The target is a GNAT family N-acetyltransferase from an Alphaproteobacteria bacterium.

Target sequence: MMATLIRRATADDAARIGAIARAAYAKYVSRIGREPAPMVADFAGHIAAEHVVVVKTAGVVDGYMVAWAETDAYFVDNIAVGPARQGRGLGRKLMAHAADEAKRRHLPAIRLYTNAAMTENLSMYAHMEFIETHRVVEKGFARVYMRWTVPAGEK

Starting minibinder: MVNKGYVFIFIVEFIRIGRREPYVNRDMTDEEVRETLEHLKEVPENIARDLGLGPIRVRVVRMRKEEWERQ

Predicted structure:
């Protein structure tokens, strides 16, 4: 049984997080015609702002989440699990962490977007009971916004 | 020049499966509308090709914000 730990990222994690993002999003470059935003993100800046957690398995960082509180939702900016570690529930554990943060902060929801080309993500979030709220083209990307509402009985 | 007071609805249609995906933007310049339309013609074609979804069609509808909000 492998131990799984979620912790706040530190500056020492920045290179590993960047590598995970590049590996996880690489398959979408041909669909989009350019690198998705996470592949070129400023992870060091996000880590300094305390926006980043990592998930570790047996001492190895295998995934991350960039997220922060907004006025009416906990916003997940991007989330990734290394391709070799996908399918093991690490993404669900990171999203469960986001749900716990939303509850702790008394926020009514988690909000996120994903690129329309990332159809695997759209399917995954729908299975987690995220509901599409709208679509918009931003910065040249076709973005699908989704929302998961904190159940009223779990305040 | 920004077209203030207007909503631009970019409709991507996957013709074979009958799926329509509207993208709604507000307050765009004419140049931004043209660039967005061109981008949405290219990217959804790549998606459709990679996933075997058949031909796509992209069009834009310009609508006043008041009319959109009554939808």
């Amino acid at each position: 049984m492998m131990a799984t730990l979620i912790r706040r990222a530190t500056a020492d994690d920045a290179a590993r997080i960047g590598a995970i993002a590049r590996a996880a999003y690489a398959k979408y470059v041909s669909r989009i015609g350019r690198e998705p935003a996470p592949m070129v993100a400023d992870f060091a800046g996000h880590i300094a702002a305390e926006h980043v957690v990592v998930v570790k398995t047996a001492g190895v960082v295998d995934g991350y989440m960039v997220a922060w509180a907004e006025t009416d939702a906990y916003f997940v900016d991007n989330i990734a699990v290394g391709p070799a570690r996908q399918g093991r529930g690490l993404g669900r554990k990171l999203m469960a962490h986001a749900a716990d943060e939303a509850k702790r902060r008394h926020l009514p929801a988690i909000r996120l977007y994903t690129n329309a080309a990332m159809t695997e993500n759209l399917s995954m979030y729908a299975h987690m009971e995220f509901i599409e709220t709208h679509r918009v083209v931003e910065k040249g990307f076709a973005r699908v916004y989704m929302r998961w509402t904190v159940p009223a009985g779990e305040k | 020049m920004v077209n203030k007071g207007y909503v631009f609805i970019f409709i991507v249609e996957f013709i074979r499966i009958g799926r329509r995906e509207p993208y709604v933007n507000r307050d765009m310049t004419d140049e931004e509308v043209r660039e967005t339309l061109e981008h949405l013609k290219e990217v959804p074609e790549n998606i459709a090709r990679d996933l075997g979804l058949g031909p796509i069609r992209v069009r834009v509808v310009r609508m006043r914000k008041e009319e959109w909000e009554r939808q």

Nothing here comes from an experiment: all structures and effects on binding are computed predictions.

Assuming the binder acquires Leu40→Phe, the complex is predicted to be less stable. Leu40, on the binder's first helix, rests against the target's Val137. The variant has no reliable pose, so we can only infer that an aromatic ring fits poorly here. The starting design remains the current lead.

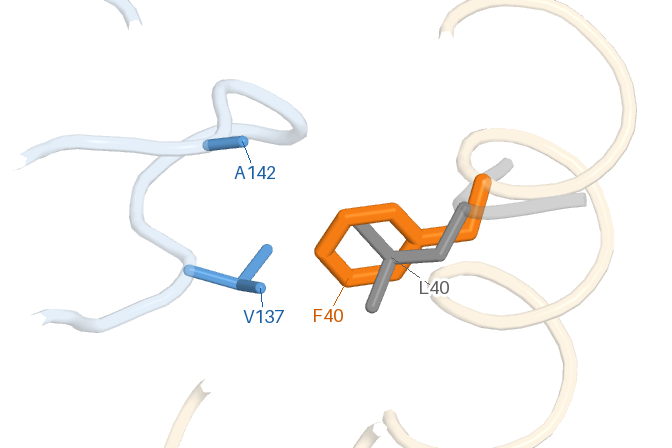
Leu40→Phe, with the old side chain gray, the new one orange, and target residues Val137 and Ala142 blue. Here and below, any dashes link polar atoms that lie close in one sampled model; only those that persist from model to model count as bonds in the text.

Once Leu51→Asn is made, the modelled interaction is undermined, and the swap is dropped. Leu51, further along that helix, only grazes the target's Thr119. The variant cannot be placed with confidence, but this edge may prefer a hydrocarbon to a polar amide.

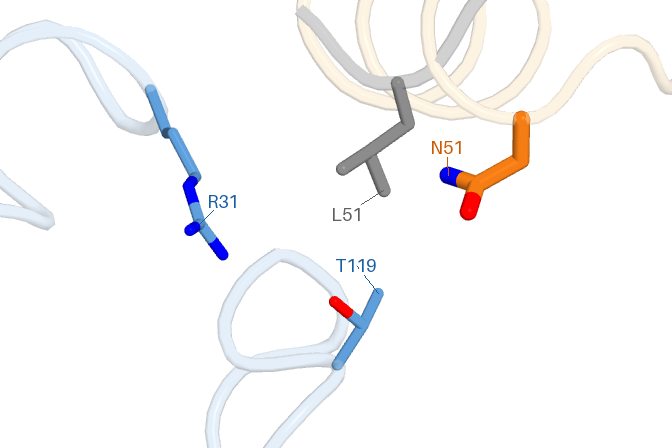
Leu51→Asn with target residues Arg31 and Thr119.

The Ile47→Val swap greatly helps predicted binding and gives us a new lead. Both side chains pack from the helix against the target's Ala117, so the contacts do not explain the gain. Valine is still branched and hydrophobic, and being one carbon smaller may let it seat more comfortably.

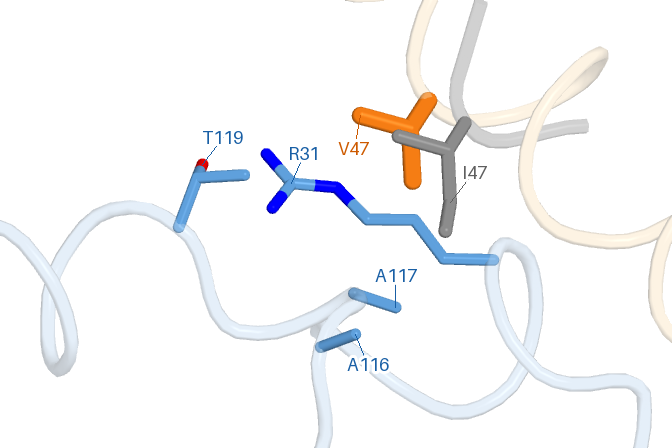
Ile47→Val with target residues Arg31, Ala116, Ala117 and Thr119.

For Pro22→Lys, the computed verdict is inconsequential, and the lead keeps its proline. Either residue at this spot on the binder's second strand merely brushes the target's Arg135, which probably explains the indifference.

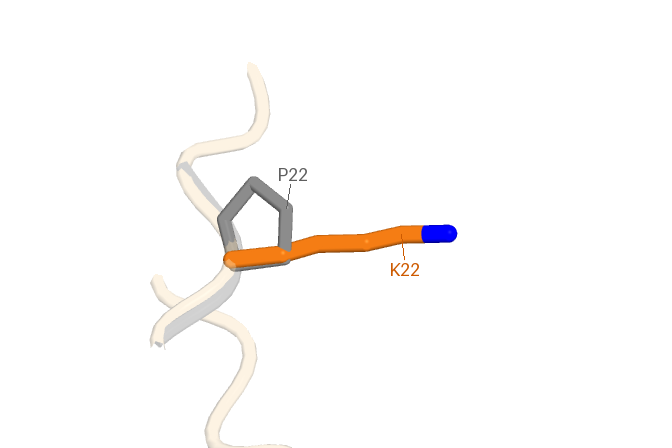
Pro22→Lys, with no target residue near enough to draw.

The complex bearing Tyr23→Ile, Val43→Lys and Asn46→Arg is predicted to be far looser than with the current lead. In the lead, Tyr23 on the second strand hydrogen-bonds to the target's Arg135 and lies against it, Val136, Val137 and Ala142. On the helix, Val43 meets the target's Ile32, while Asn46 bonds to the backbone of its Ser30 and Arg31. No dependable pose emerges. Losing the ring and adding positive charge near Arg31 are both plausible costs, but we cannot separate them.

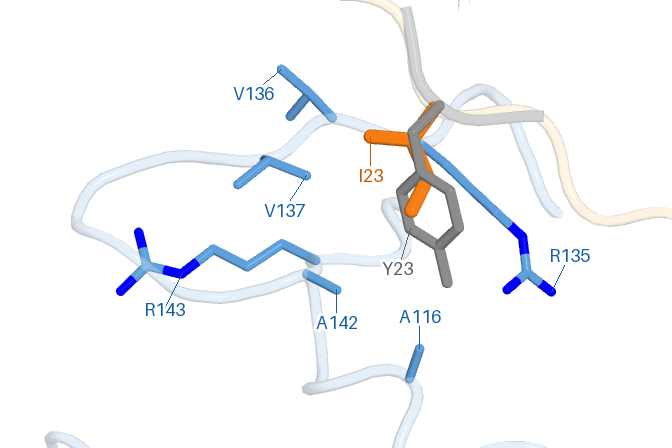
Tyr23→Ile, laid onto the earlier pose, with target residues including Arg135, Val136, Val137 and Ala142.

If the binder acquires Arg19→Ala, Glu21→Asp and Tyr23→Gly, the complex is expected to be much less stable. All three sit on the second strand, where Arg19 has no steady partner and Glu21 forms a salt bridge with the target's Arg135. The variant's placement is uncertain. Aspartate may be too short for that bridge, while glycine removes the ring and tends to destabilize strands.

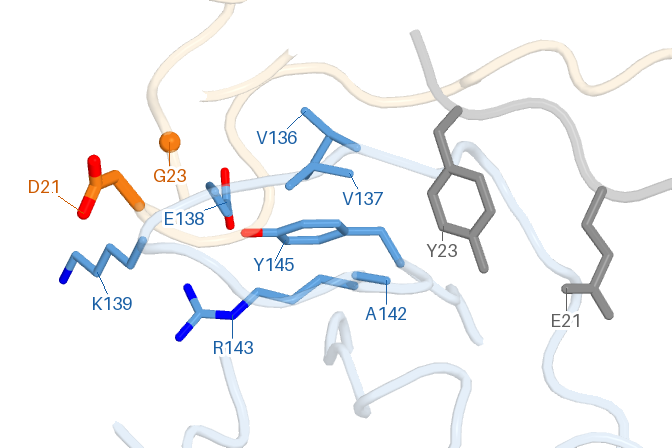
Tyr23→Gly and Glu21→Asp, laid onto the earlier pose, with target residues including Val136, Val137 and Ala142.

Once Tyr23→Phe is made, the predicted interaction is severely weakened. The ring keeps its packing partners and adds the target's Ala116, and the binder's Val47 now touches the target's Arg31. However, the hydrogen bond to Arg135 is gone. Since only a hydroxyl is removed, that bond seems to be worth more than the added packing. Tyrosine stays.

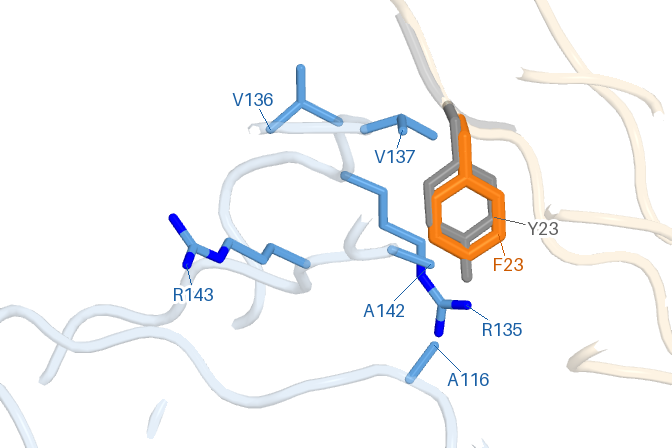
Tyr23→Phe with target residues including Ala116, Arg135, Val137 and Ala142.

Together, Glu21→Ile, Asn46→Phe and Asp50→Leu badly hurt modelled binding. In the lead, Glu21 pairs with the target's Arg135, Asp50 on the helix pairs with its Arg31, and Asn46 bonds to the backbone there. There is no trustworthy pose, but none of the hydrophobic replacements could make those polar links, a likely reason for their joint cost.

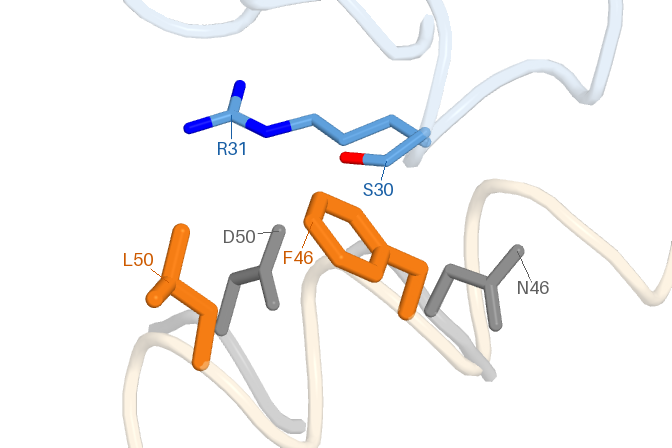
Asn46→Phe and Asp50→Leu, laid onto the earlier pose, with target residues Ser30 and Arg31.

For Tyr23→Gln, Val24→Asp and Val47→Glu, the predicted verdict is strongly detrimental. The lead's Val24 makes a backbone-to-backbone hydrogen bond with the target's Arg135, joining strand to strand. With the new pose unresolved, we have several suspects: aspartate is a poor strand former, glutamine lacks tyrosine's broad face, and glutamate brings a charge to where valine meets the target's Ala117.

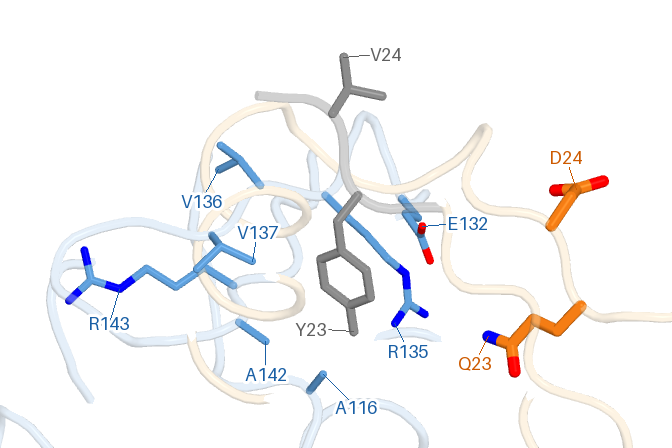
Tyr23→Gln and Val24→Asp, laid onto the earlier pose, with target residues including Glu132, Arg135 and Val137.

The complex bearing Tyr23→Asp is computed to be far looser than with the current lead, and it settles into no clear arrangement. A carboxylate could in principle pair with the target's Arg135, but it apparently cannot replace tyrosine's combination of reach, packing and hydrogen bonding. The lead still carries only Ile47→Val.

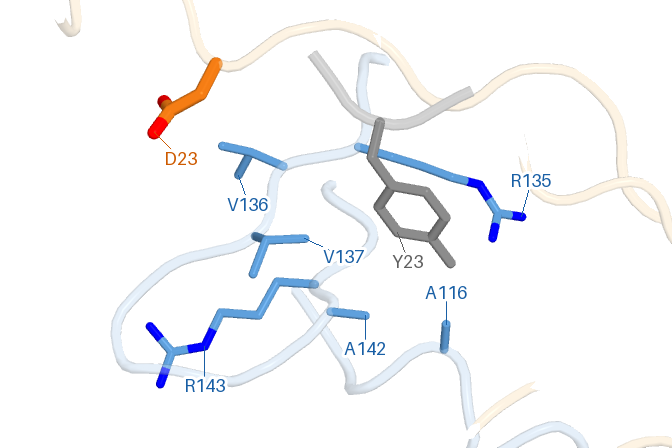
Tyr23→Asp, laid onto the earlier pose, with target residues including Arg135, Val136, Val137 and Ala142.

Assuming the binder acquires Pro22→Lys, His39→Val and Glu42→Arg, the complex is predicted to be much more stable, and all three join the lead. On the helix, His39 loses its hydrogen bond to the backbone of the target's Gly140, and valine only skims Gly140 and Ala142. Glu42 has no steady contact, whereas Arg42 bonds to the backbone of the target's Ile32. Lys22 remains peripheral. Elsewhere, the binder's Val43 gains packing against the target's Ala117, and Asn25 loses its packing against the target's Val137.

Arginine's long reach and hydrogen-bond donors suit an exposed backbone, which offers one explanation. Since Pro22→Lys alone is neutral, the helix swaps probably matter more, but this round isolates neither.

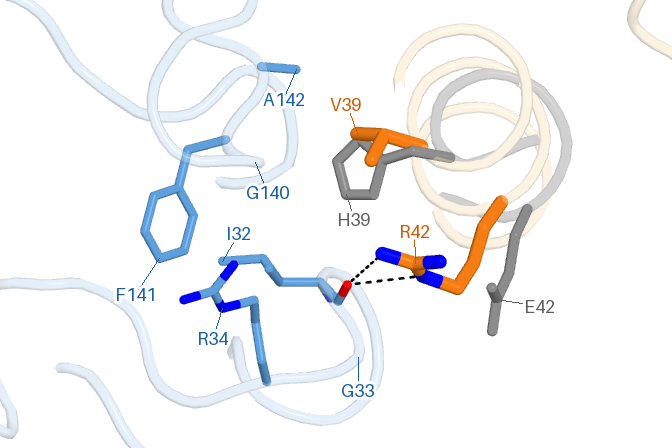
His39→Val and Glu42→Arg with target residues including Ile32, Gly140 and Ala142.

Once Val39→Ile, Val43→Ser and Asn46→Ser are made, the modelled interaction is undermined, so the lead stands. Ile39 gains packing against the target's Val137 and Gly140. Ser43 trades valine's contacts with Ile32 and Ala117 for a bond to the backbone of the target's Arg31. Ser46 still touches Arg31 but lacks asparagine's backbone bonds, and the binder's Leu51 no longer packs against the target's Thr119. The new contacts apparently do not repay those lost.

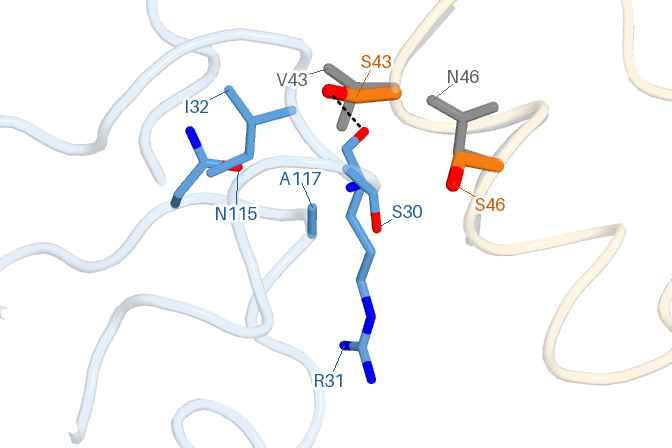
Val43→Ser and Asn46→Ser with target residues including Ser30, Arg31, Ile32 and Ala117.

Combining Asn25→Leu, Val47→Lys and Leu51→Phe sharply hurts predicted binding, leaving no credible pose. Leucine's side chain cannot hydrogen-bond to the backbone of the target's Val137, the partner of Asn25 on the binder's strand. Lysine brings length and charge toward the target's Ala117, and phenylalanine adds bulk near its Thr119. Any of these could contribute.

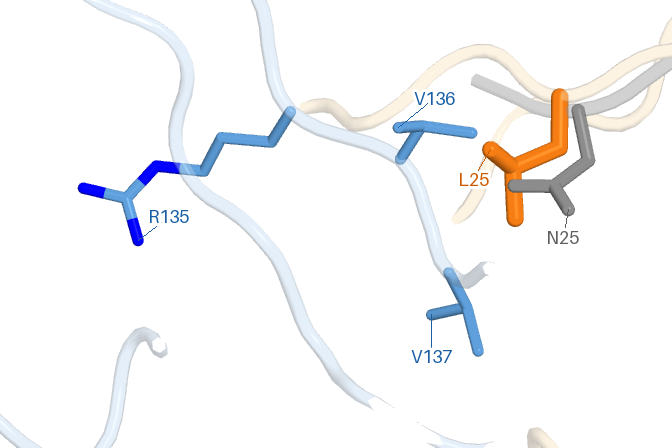
Asn25→Leu, laid onto the earlier pose, with target residues Arg135, Val136 and Val137.

For Leu40→Tyr, the computed verdict is strongly detrimental. Tyr40 keeps contact with the target's Val137 and adds Ala142, but the binder's Tyr23 loses its own packing against Val137. The new ring seems to compete with Tyr23 for the same surface, which could also account for the phenylalanine result. Leucine stays.

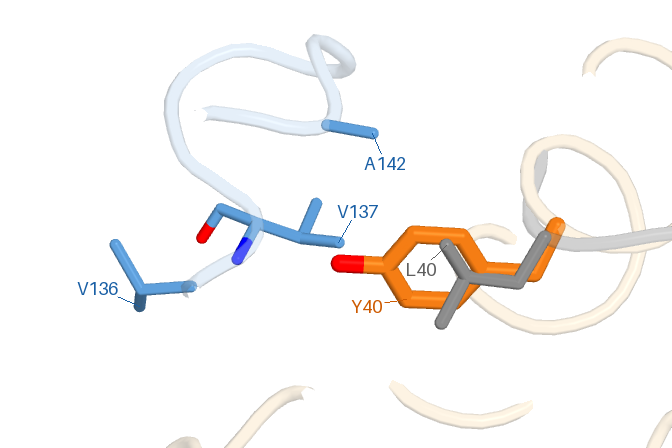
Leu40→Tyr with target residues Val136, Val137 and Ala142.

The Glu38→Ala swap is about neutral for predicted binding and is not kept. Neither residue at this helix position makes steady contact with the target, so there is presumably little to gain or lose.

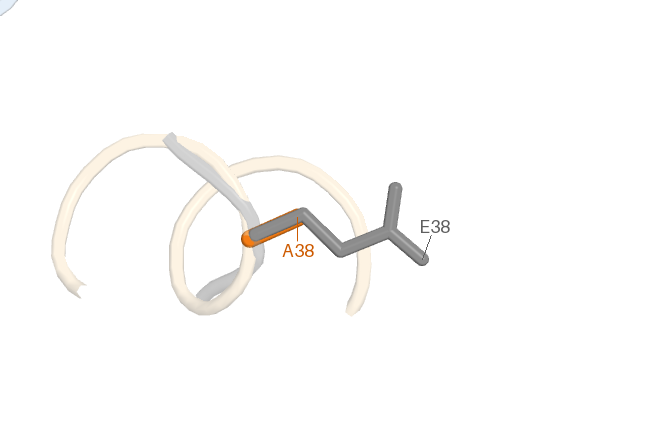
Glu38→Ala, with no target residue near enough to draw.

The complex bearing Leu40→Arg, Val47→Thr and Asp50→Gly is expected to be far looser than with the current lead. No firm pose is available to inspect. The first two swaps put charged or polar groups at nonpolar contacts with the target's Val137 and Ala117. Glycine removes the salt bridge to its Arg31 and may loosen the helix. The blame cannot be divided among them.

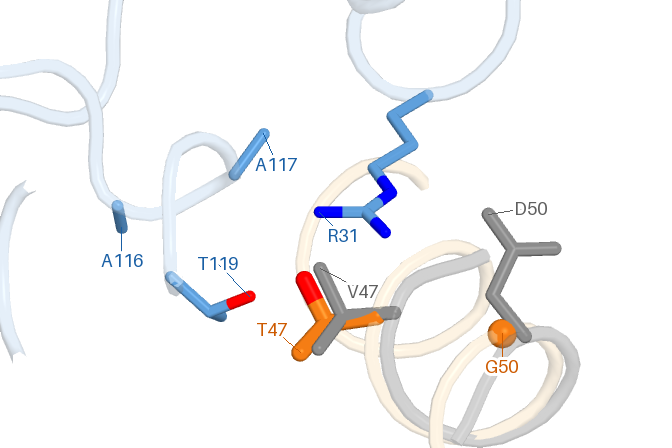
Val47→Thr and Asp50→Gly, laid onto the earlier pose, with target residues Arg31, Ala116, Ala117 and Thr119.

The best design overall carries Pro22→Lys, His39→Val, Glu42→Arg and Ile47→Val. It is predicted to bind far better than the start, with a confidently modelled interface.

Final sequence: MVNKGYVFIFIVEFIRIGRREKYVNRDMTDEEVRETLEVLKRVPENVARDLGLGPIRVRVVRMRKEEWERQ

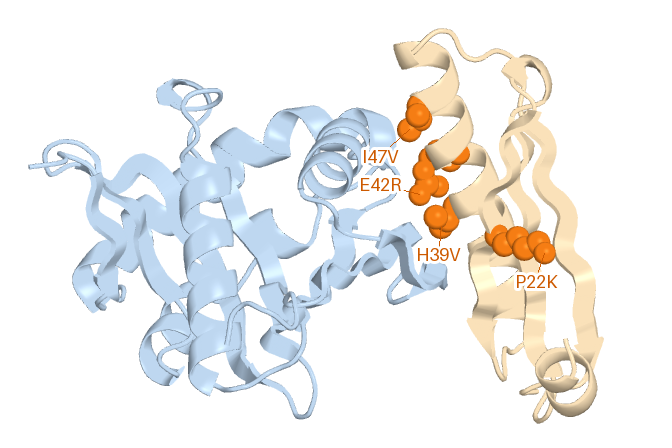
The final complex, with the target pale blue, the binder pale orange, and side chains that differ from the start as orange spheres.

The predictions favor a binder that holds this target with both a strand and a helix. Along the target's Arg135 to Val137, they favor tyrosine at binder position 23, with both ring and hydroxyl. It is supported by Glu21's salt bridge, Val24's backbone pairing and Asn25's hydrogen bond. On the helix, they favor modest aliphatic side chains: Leu40 against the target's Val137, Val43 against Ile32 and Ala117, valine rather than isoleucine at 47 against Ala117, and Leu51 against Thr119. Beside these, Arg42 and Asn46 bond to the target's backbone from Ser30 to Ile32, and Asp50 pairs with its Arg31, though these three are varied only in combinations.

The predictions argue against replacing Tyr23, putting an aromatic ring at 40, making the aliphatic contacts polar or charged, and stripping the polar partners from the two target arginines. Binder positions 22 and 38 appear to offer more freedom.